Biochemist: The target is a DUF7683 domain-containing protein from Dyadobacter: MKIKRVIFVYDKTNEDLIDEILIDISIESLKSIFTPYEDDPNLIMSYDITEEQTSQLQLFKSIDFDFLNNIYQMECYQE

The starting minibinder is: MEELIEAAFKLVDSMKKMKSDREVRSSIKYVFFLVYNFILSSLEEERAEELIDELEEDFMKIRKLSKKKIVEELEKIAEKYKEKVKQ

Backbone model:
Amino acid sequence: MKIKRVIFVYDKTNEDLIDEILIDISIESLKSIFTPYEDDPNLIMSYDITEEQTSQLQLFKSIDFDFLNNIYQMECYQE
Amino acid sequence: MEELIEAAFKLVDSMKKMKSDREVRSSIKYVFFLVYNFILSSLEEERAEELIDELEEDFMKIRKLSKKKIVEELEKIAEKYKEKVKQ
């Protein structure tokens, strides 16, 4: 089974999930951007994306972050 | 031990009342951490590691489901591991 790593995009006002951006980034690279929770060494839970992470994420994928209108979280799922 | 799994069920029950996609999906990890620590506190290291691997797979499968289905699956997951630690 194949694991996908994505960014979930939520509307800031109503908090509906409105978009999904595929991020084909290795777990090794993601660990340099996000600090894993103690109980989540494999980064399978959700992680908030703030302006702090954006410059590093932009090295891997060109993403137009709009923090005025949207909330972003890194997610992991299996199809 | 039992307090952790009871807290997980309590959290799942409260998630049934959440209206926002973000709130429901962001709460999944807190259910995971409660069940994860319940397993660790209930079993020896080798057996706990086996169940935690299975738990991680279970959680990766529910991420894309609808809000209602996520809550239903989380309840089933908590029940599953409550029973598995007894074996």

Structural biologist: Every structure and binding outcome here is a computational prediction, and none comes from an assay.

Biochemist: The first candidate is Lys64→Arg. This binder loop lysine lies against the target's Phe8 and Tyr77 and forms a salt bridge with its Glu20. Is binding better or worse?

Structural biologist: Neither; it is predicted to be about the same, so the starting sequence remains the working design. Arginine keeps Glu20 and Tyr77 and reaches the target's Glu79, but leaves Phe8, apparently an even trade.

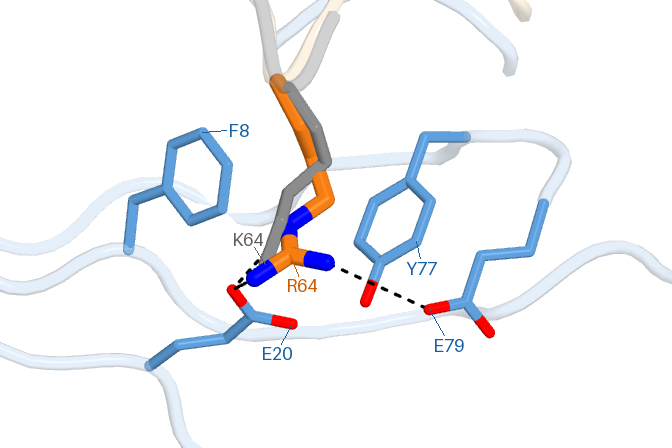
Lys64→Arg beside the target's Phe8, Glu20, Tyr77 and Glu79, with the old side chain gray, the new one orange and target residues blue. Each close-up shows one of several predicted models, with close polar atoms joined by dashes; the text follows the consensus of the predictions, so the two can differ.

Biochemist: In the binder's second helix, Arg22 touches the target's Tyr10 and Ile71 and pairs with its Glu15. Will the target be held less tightly after Arg22→Tyr?

Structural biologist: No, far more tightly in the prediction, and this becomes the working design. Tyrosine gives up the salt bridge but keeps those neighbors and a backbone hydrogen bond to Glu15, adding contact with the target's Gln73 and a hydrogen bond to its Asp48. A rigid ring probably suits this partly hydrophobic surface better than a flexible, charged chain.

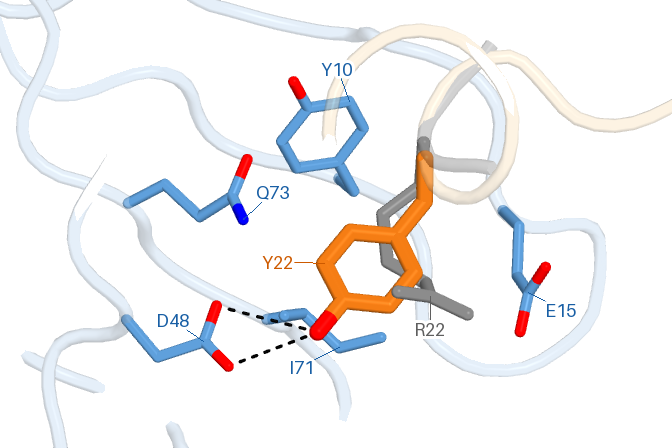
Arg22→Tyr with the target's Tyr10, Glu15, Asp48, Ile71 and Gln73.

Biochemist: Does Ser20→Asp/Lys64→Arg attach better? The binder's loop serine hydrogen-bonds to the target's Glu15, and Lys64 has its original partners.

Structural biologist: No, it is modelled to attach far less well. Asp20 loses the hydrogen bond and puts a negative charge beside Glu15, while Arg64 again leaves Phe8. Since the arginine made little difference earlier, repulsion is the likelier cause.

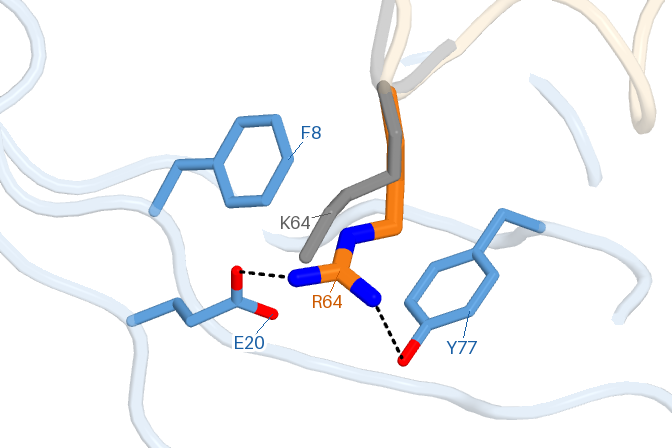
Lys64→Arg with the target's Phe8, Glu20 and Tyr77.

Biochemist: Tyr22→Phe removes the hydroxyl that bonds to the target's Asp48. Better or worse?

Structural biologist: Neither, by the prediction, so Tyr22 stays. Phenylalanine retains every contact except that bond, suggesting that the ring matters more than its hydroxyl.

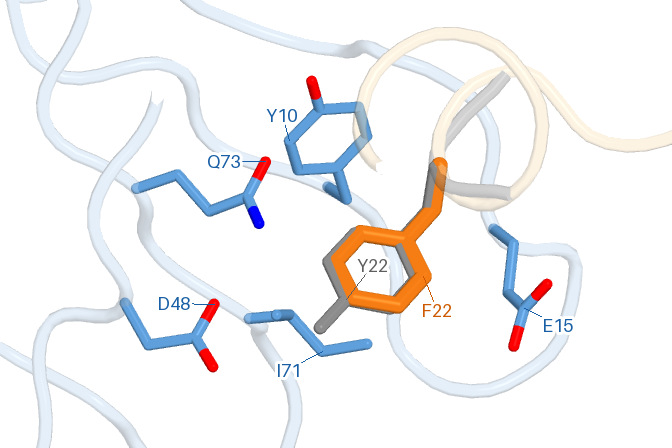
Tyr22→Phe with the target's Tyr10, Glu15, Asp48, Ile71 and Gln73.

Biochemist: Next is Asn37→Lys/Met60→Leu. Asn37, in helix two, hydrogen-bonds to the target's Asp39; Met60, in helix three, rests against its Ile3, Ile44, Cys76 and Tyr77. Is the grip looser?

Structural biologist: No, it is predicted to be tighter, and both edits join the working design. Lys37 makes a salt bridge with Asp39. Leu60 lets go of Ile3 but keeps the rest, including a backbone bond to the target's Gln78. Either the charge pairing or leucine's compact fit could be responsible.

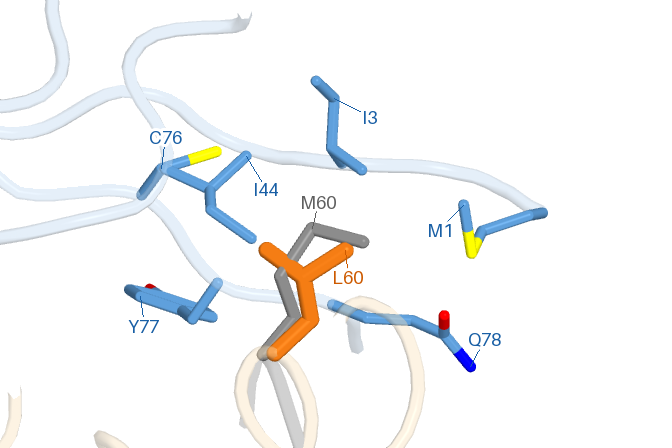
Met60→Leu with the target's Ile3, Ile44, Cys76, Tyr77 and Gln78.

Biochemist: Does Leu60→Trp, at that spot against the target's Ile44, Cys76 and Tyr77, improve attachment?

Structural biologist: No, computed binding falls sharply. Tryptophan keeps Ile44 and reaches the target's Met1, Ile3 and Gln78, but abandons Cys76 and Tyr77. It seems too bulky to sit where leucine does.

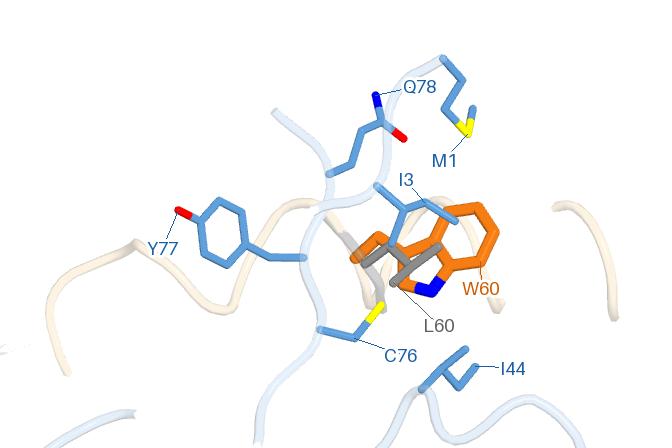
Leu60→Trp with the target's Met1, Ile3, Ile44, Cys76, Tyr77 and Gln78.

Biochemist: Consider Tyr36→Lys/Arg63→Lys. Tyr36, in helix two, leans on the target's Asp39. Arg63, in a loop, pairs with its Glu75, touches Tyr77 and bonds to the Ile44 backbone. Better or worse?

Structural biologist: Better; predicted binding improves, and the working design takes both. Lys36 hydrogen-bonds to the Asp39 backbone, bringing positive charge to an acidic loop. Lys63 keeps arginine's partners, nestles against Glu75 and bonds to the Cys76 backbone too. Both look favorable, but their effects can't be separated.

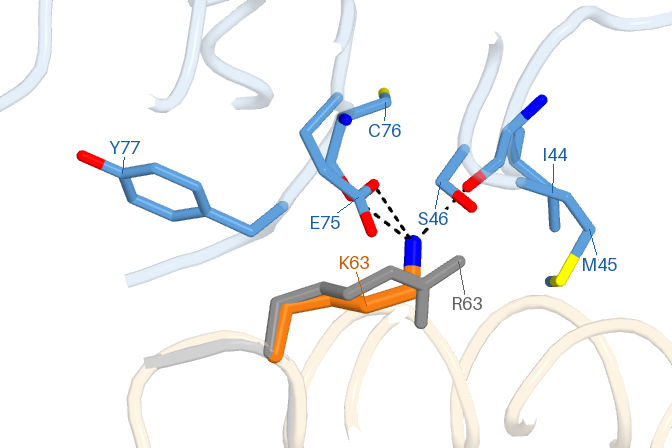
Arg63→Lys with the target's Ile44, Glu75, Cys76 and Tyr77.

Biochemist: Does Tyr22→Val/Phe32→Val loosen the hold? Tyr22 spans the target's Tyr10, Glu15, Asp48, Ile71 and Gln73, while Phe32, also in helix two, meets its Met45.

Structural biologist: Yes, greatly, according to the prediction. Val22 no longer reaches Gln73 or Asp48, Val32 still touches Met45, and the binder's Lys37 loses its salt bridge. Two small side chains probably bury much less surface than two rings.

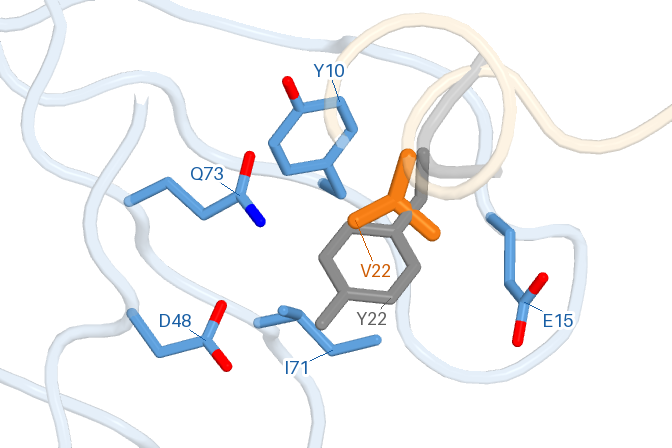
Tyr22→Val with the target's Tyr10, Glu15, Asp48, Ile71 and Gln73.

Biochemist: Phe32→Val/Lys37→Tyr alters the binder residues facing the target's Met45 and Asp39. Does it attach better?

Structural biologist: No, it is expected to attach less well. Valine retains Met45, and the binder's new tyrosine hydrogen-bonds to Asp39 but cannot form a salt bridge. Lost bulk, lost charge or both may explain it.

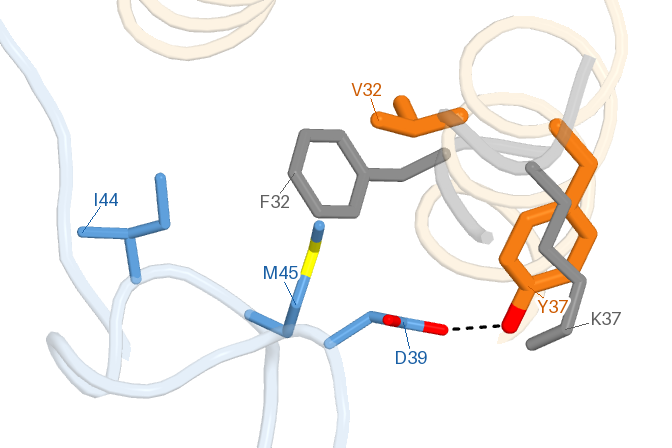
Phe32→Val/Lys37→Tyr with the target's Asp39, Ile44 and Met45.

Biochemist: What about Phe33→Ile/Lys63→Glu? Phe33, in helix two, lies against the target's Tyr37 and Asp39, and Lys63 pairs with its Glu75. Better or worse?

Structural biologist: Far worse, the prediction says. Ile33 loses the target's Tyr37. Glu63 forfeits the salt bridge, the backbone bonds and Tyr77, and confronts Glu75 with a like charge. That reversal is a plausible cause, though isoleucine may contribute.

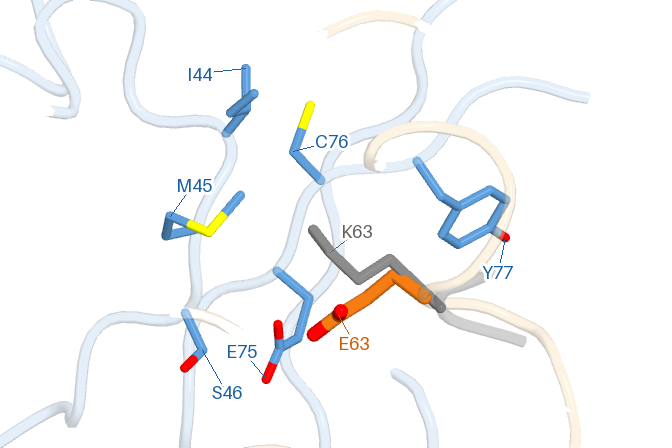
Lys63→Glu with the target's Ile44, Glu75, Cys76 and Tyr77.

Biochemist: Is the target bound less tightly after Tyr22→Trp, at the site by its Tyr10 and Ile71?

Structural biologist: No, about equally tightly as modelled, so tyrosine remains. Tryptophan drops Gln73 and Asp48 yet keeps Tyr10, Glu15 and Ile71. Covering those with an aromatic ring appears to be enough.

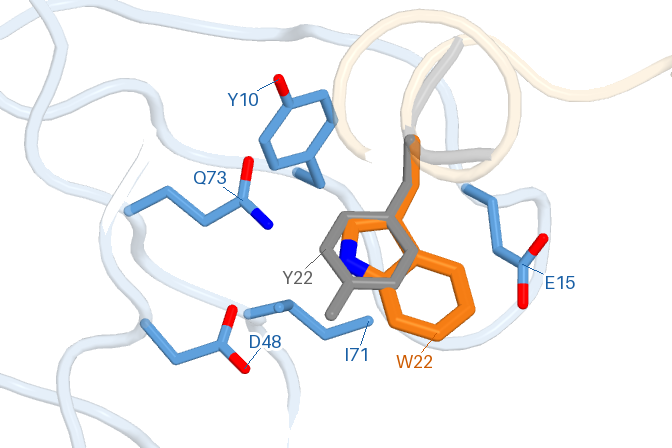
Tyr22→Trp with the target's Tyr10, Glu15, Asp48, Ile71 and Gln73.

Biochemist: Does Ser20→Thr/Asp21→Asn attach better? Ser20 bonds to the target's Glu15. Asp21, in helix two, touches its Tyr10 and Leu17 and sits near the like-charged Asp16.

Structural biologist: No, predicted binding is about as before, and neither edit is kept. Threonine preserves serine's bond. Asn21 replaces the repulsion with a hydrogen bond to Asp16, but loses Tyr10 and the bonds to the Glu15 and Leu17 backbones, which may cancel the benefit.

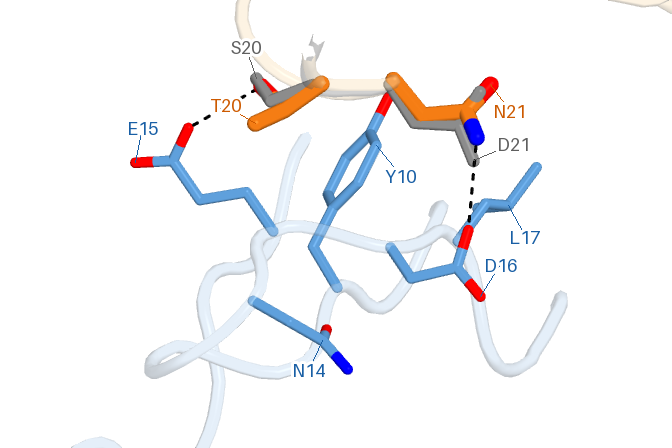
Ser20→Thr/Asp21→Asn with the target's Tyr10, Glu15, Asp16 and Leu17.

Biochemist: Lys63→His replaces the lysine that engages the target's Glu75, Tyr77 and nearby backbone. Better or worse?

Structural biologist: Worse; computed binding drops. Histidine touches only the target's Met45. Shorter and mostly uncharged, it presumably cannot reach and satisfy the acid and backbone oxygens as lysine or arginine does.

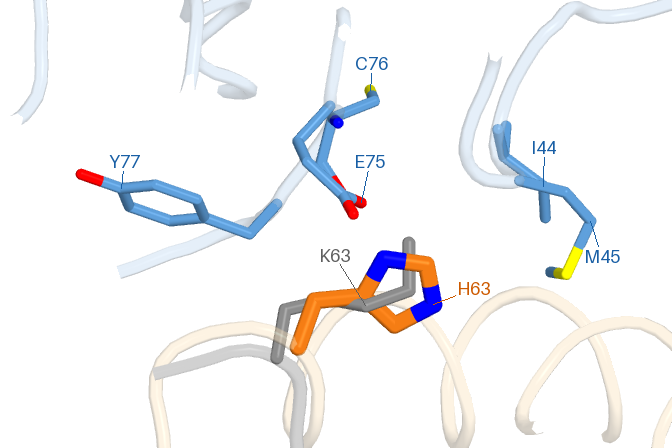
Lys63→His with the target's Ile44, Met45, Glu75, Cys76 and Tyr77.

Biochemist: In helix three, Phe59 contacts the target's Met45, and Leu60 its Ile44, Cys76 and Tyr77. Does Phe59→Tyr/Leu60→Met weaken the hold?

Structural biologist: Yes, it is predicted to. Tyr59 still meets Met45, while Met60 regains Ile3 and loses Cys76. That fits a preference for leucine, but the added hydroxyl could also be unwelcome on a nonpolar patch.

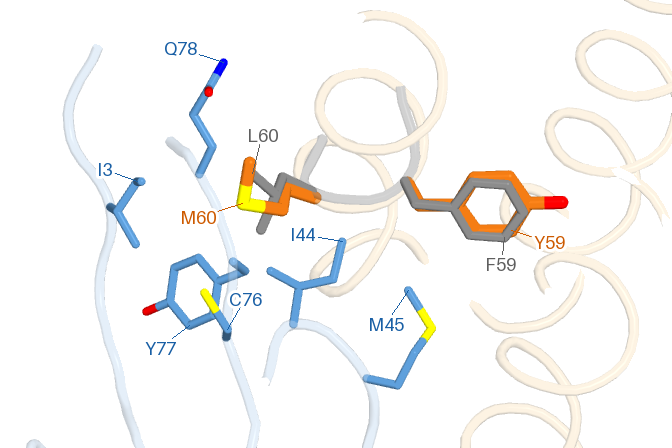
Phe59→Tyr/Leu60→Met with the target's Ile3, Ile44, Met45, Cys76 and Tyr77.

Biochemist: Does Phe59→Asp, changing that same partner of the target's Met45, attach better?

Structural biologist: No, less well in the model. Aspartate only grazes the target's Ile44, and the binder's Phe32 also loses Met45. A short, charged side chain likely leaves this hydrophobic patch poorly covered.

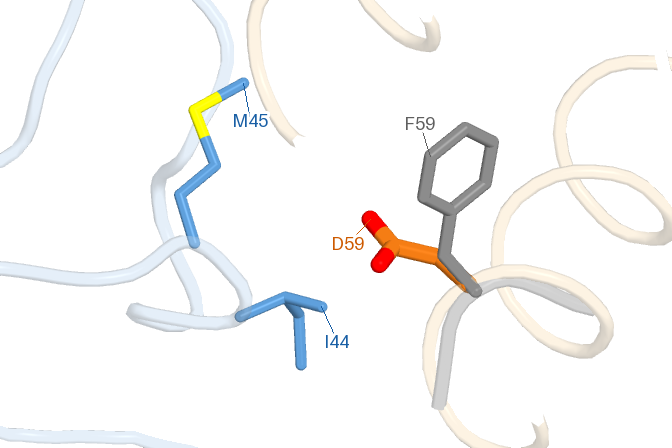
Phe59→Asp with the target's Ile44 and Met45.

Biochemist: Glu23→Met/Lys29→His lies in helix two. Glu23 just brushes the target's Glu15; Lys29 runs along its Tyr37 and Met45 and hydrogen-bonds to Ser46. Better or worse?

Structural biologist: Worse, by the prediction. Met23 remains peripheral. His29 bonds to Asp39 instead of Ser46, and the binder's Lys37 loses its salt bridge to Asp39. That rearrangement points to histidine, though neither edit appears alone.

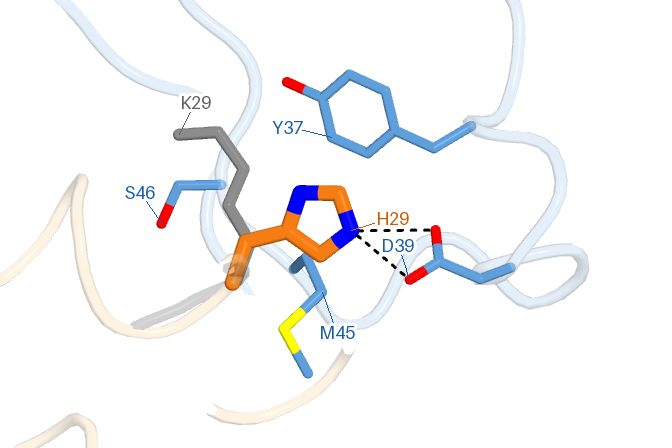
Lys29→His with the target's Tyr37, Asp39, Met45 and Ser46.

Biochemist: Phe32 rests against the target's Met45. Is binding less tight after Phe32→Leu?

Structural biologist: Yes, it is modelled as less tight. Leucine still touches Met45, and the binder's Glu56 loses a hydrogen bond to the target's Asn42, but the contacts offer no clear explanation. Both valine candidates also fare worse, so the aromatic ring may matter.

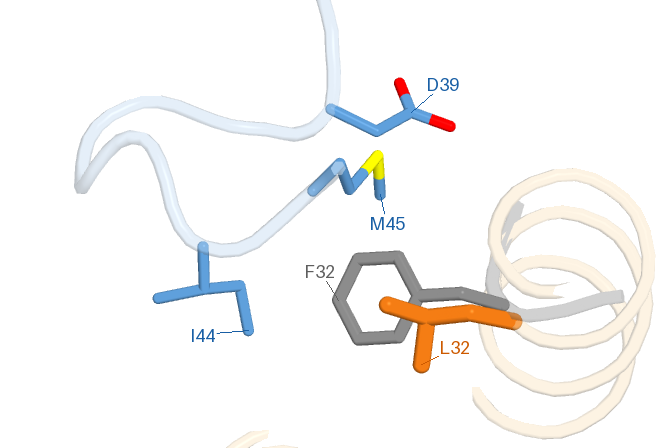
Phe32→Leu with the target's Asp39, Ile44 and Met45.

Biochemist: Which design comes out best overall?

Structural biologist: The one carrying Arg22→Tyr/Tyr36→Lys/Asn37→Lys/Met60→Leu/Arg63→Lys. It is predicted to bind far better than the start, with a confidently modelled interface: MEELIEAAFKLVDSMKKMKSDYEVRSSIKYVFFLVKKFILSSLEEERAEELIDELEEDFLKIKKLSKKKIVEELEKIAEKYKEKVKQ

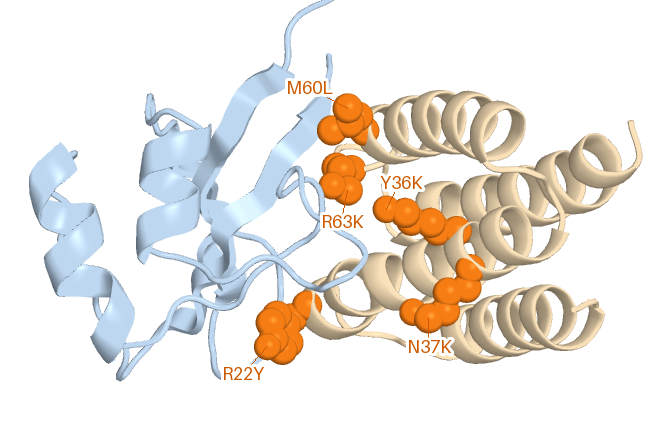
The final complex, with the target pale blue, the binder pale orange and side chains that differ from the start as orange spheres.

Biochemist: What does this target want from a binder?

Structural biologist: The predictions favor an aromatic ring at binder position 22, covering the target's Tyr10, Glu15 and Ile71; tyrosine, phenylalanine and tryptophan all serve. They favor phenylalanine at 32 and 59 around the target's Met45, and leucine at 60 against its Ile44, Cys76 and Tyr77.

Around those hydrophobic contacts, they favor positive charge facing the target's acids: lysine at binder position 63 for Glu75, lysine or arginine at 64 for Glu20, and lysines at 36 and 37 for Asp39. The evidence for 36 and 37 comes only from paired edits, as does that for keeping Lys29, Phe33 and a small hydroxyl-bearing residue at 20.

They disfavor tryptophan at 60, histidine at 63, aspartate at 59, smaller side chains at 32 and probably 22, and, it appears, negative charge facing the target's Glu15 from position 20 or its Glu75 from position 63.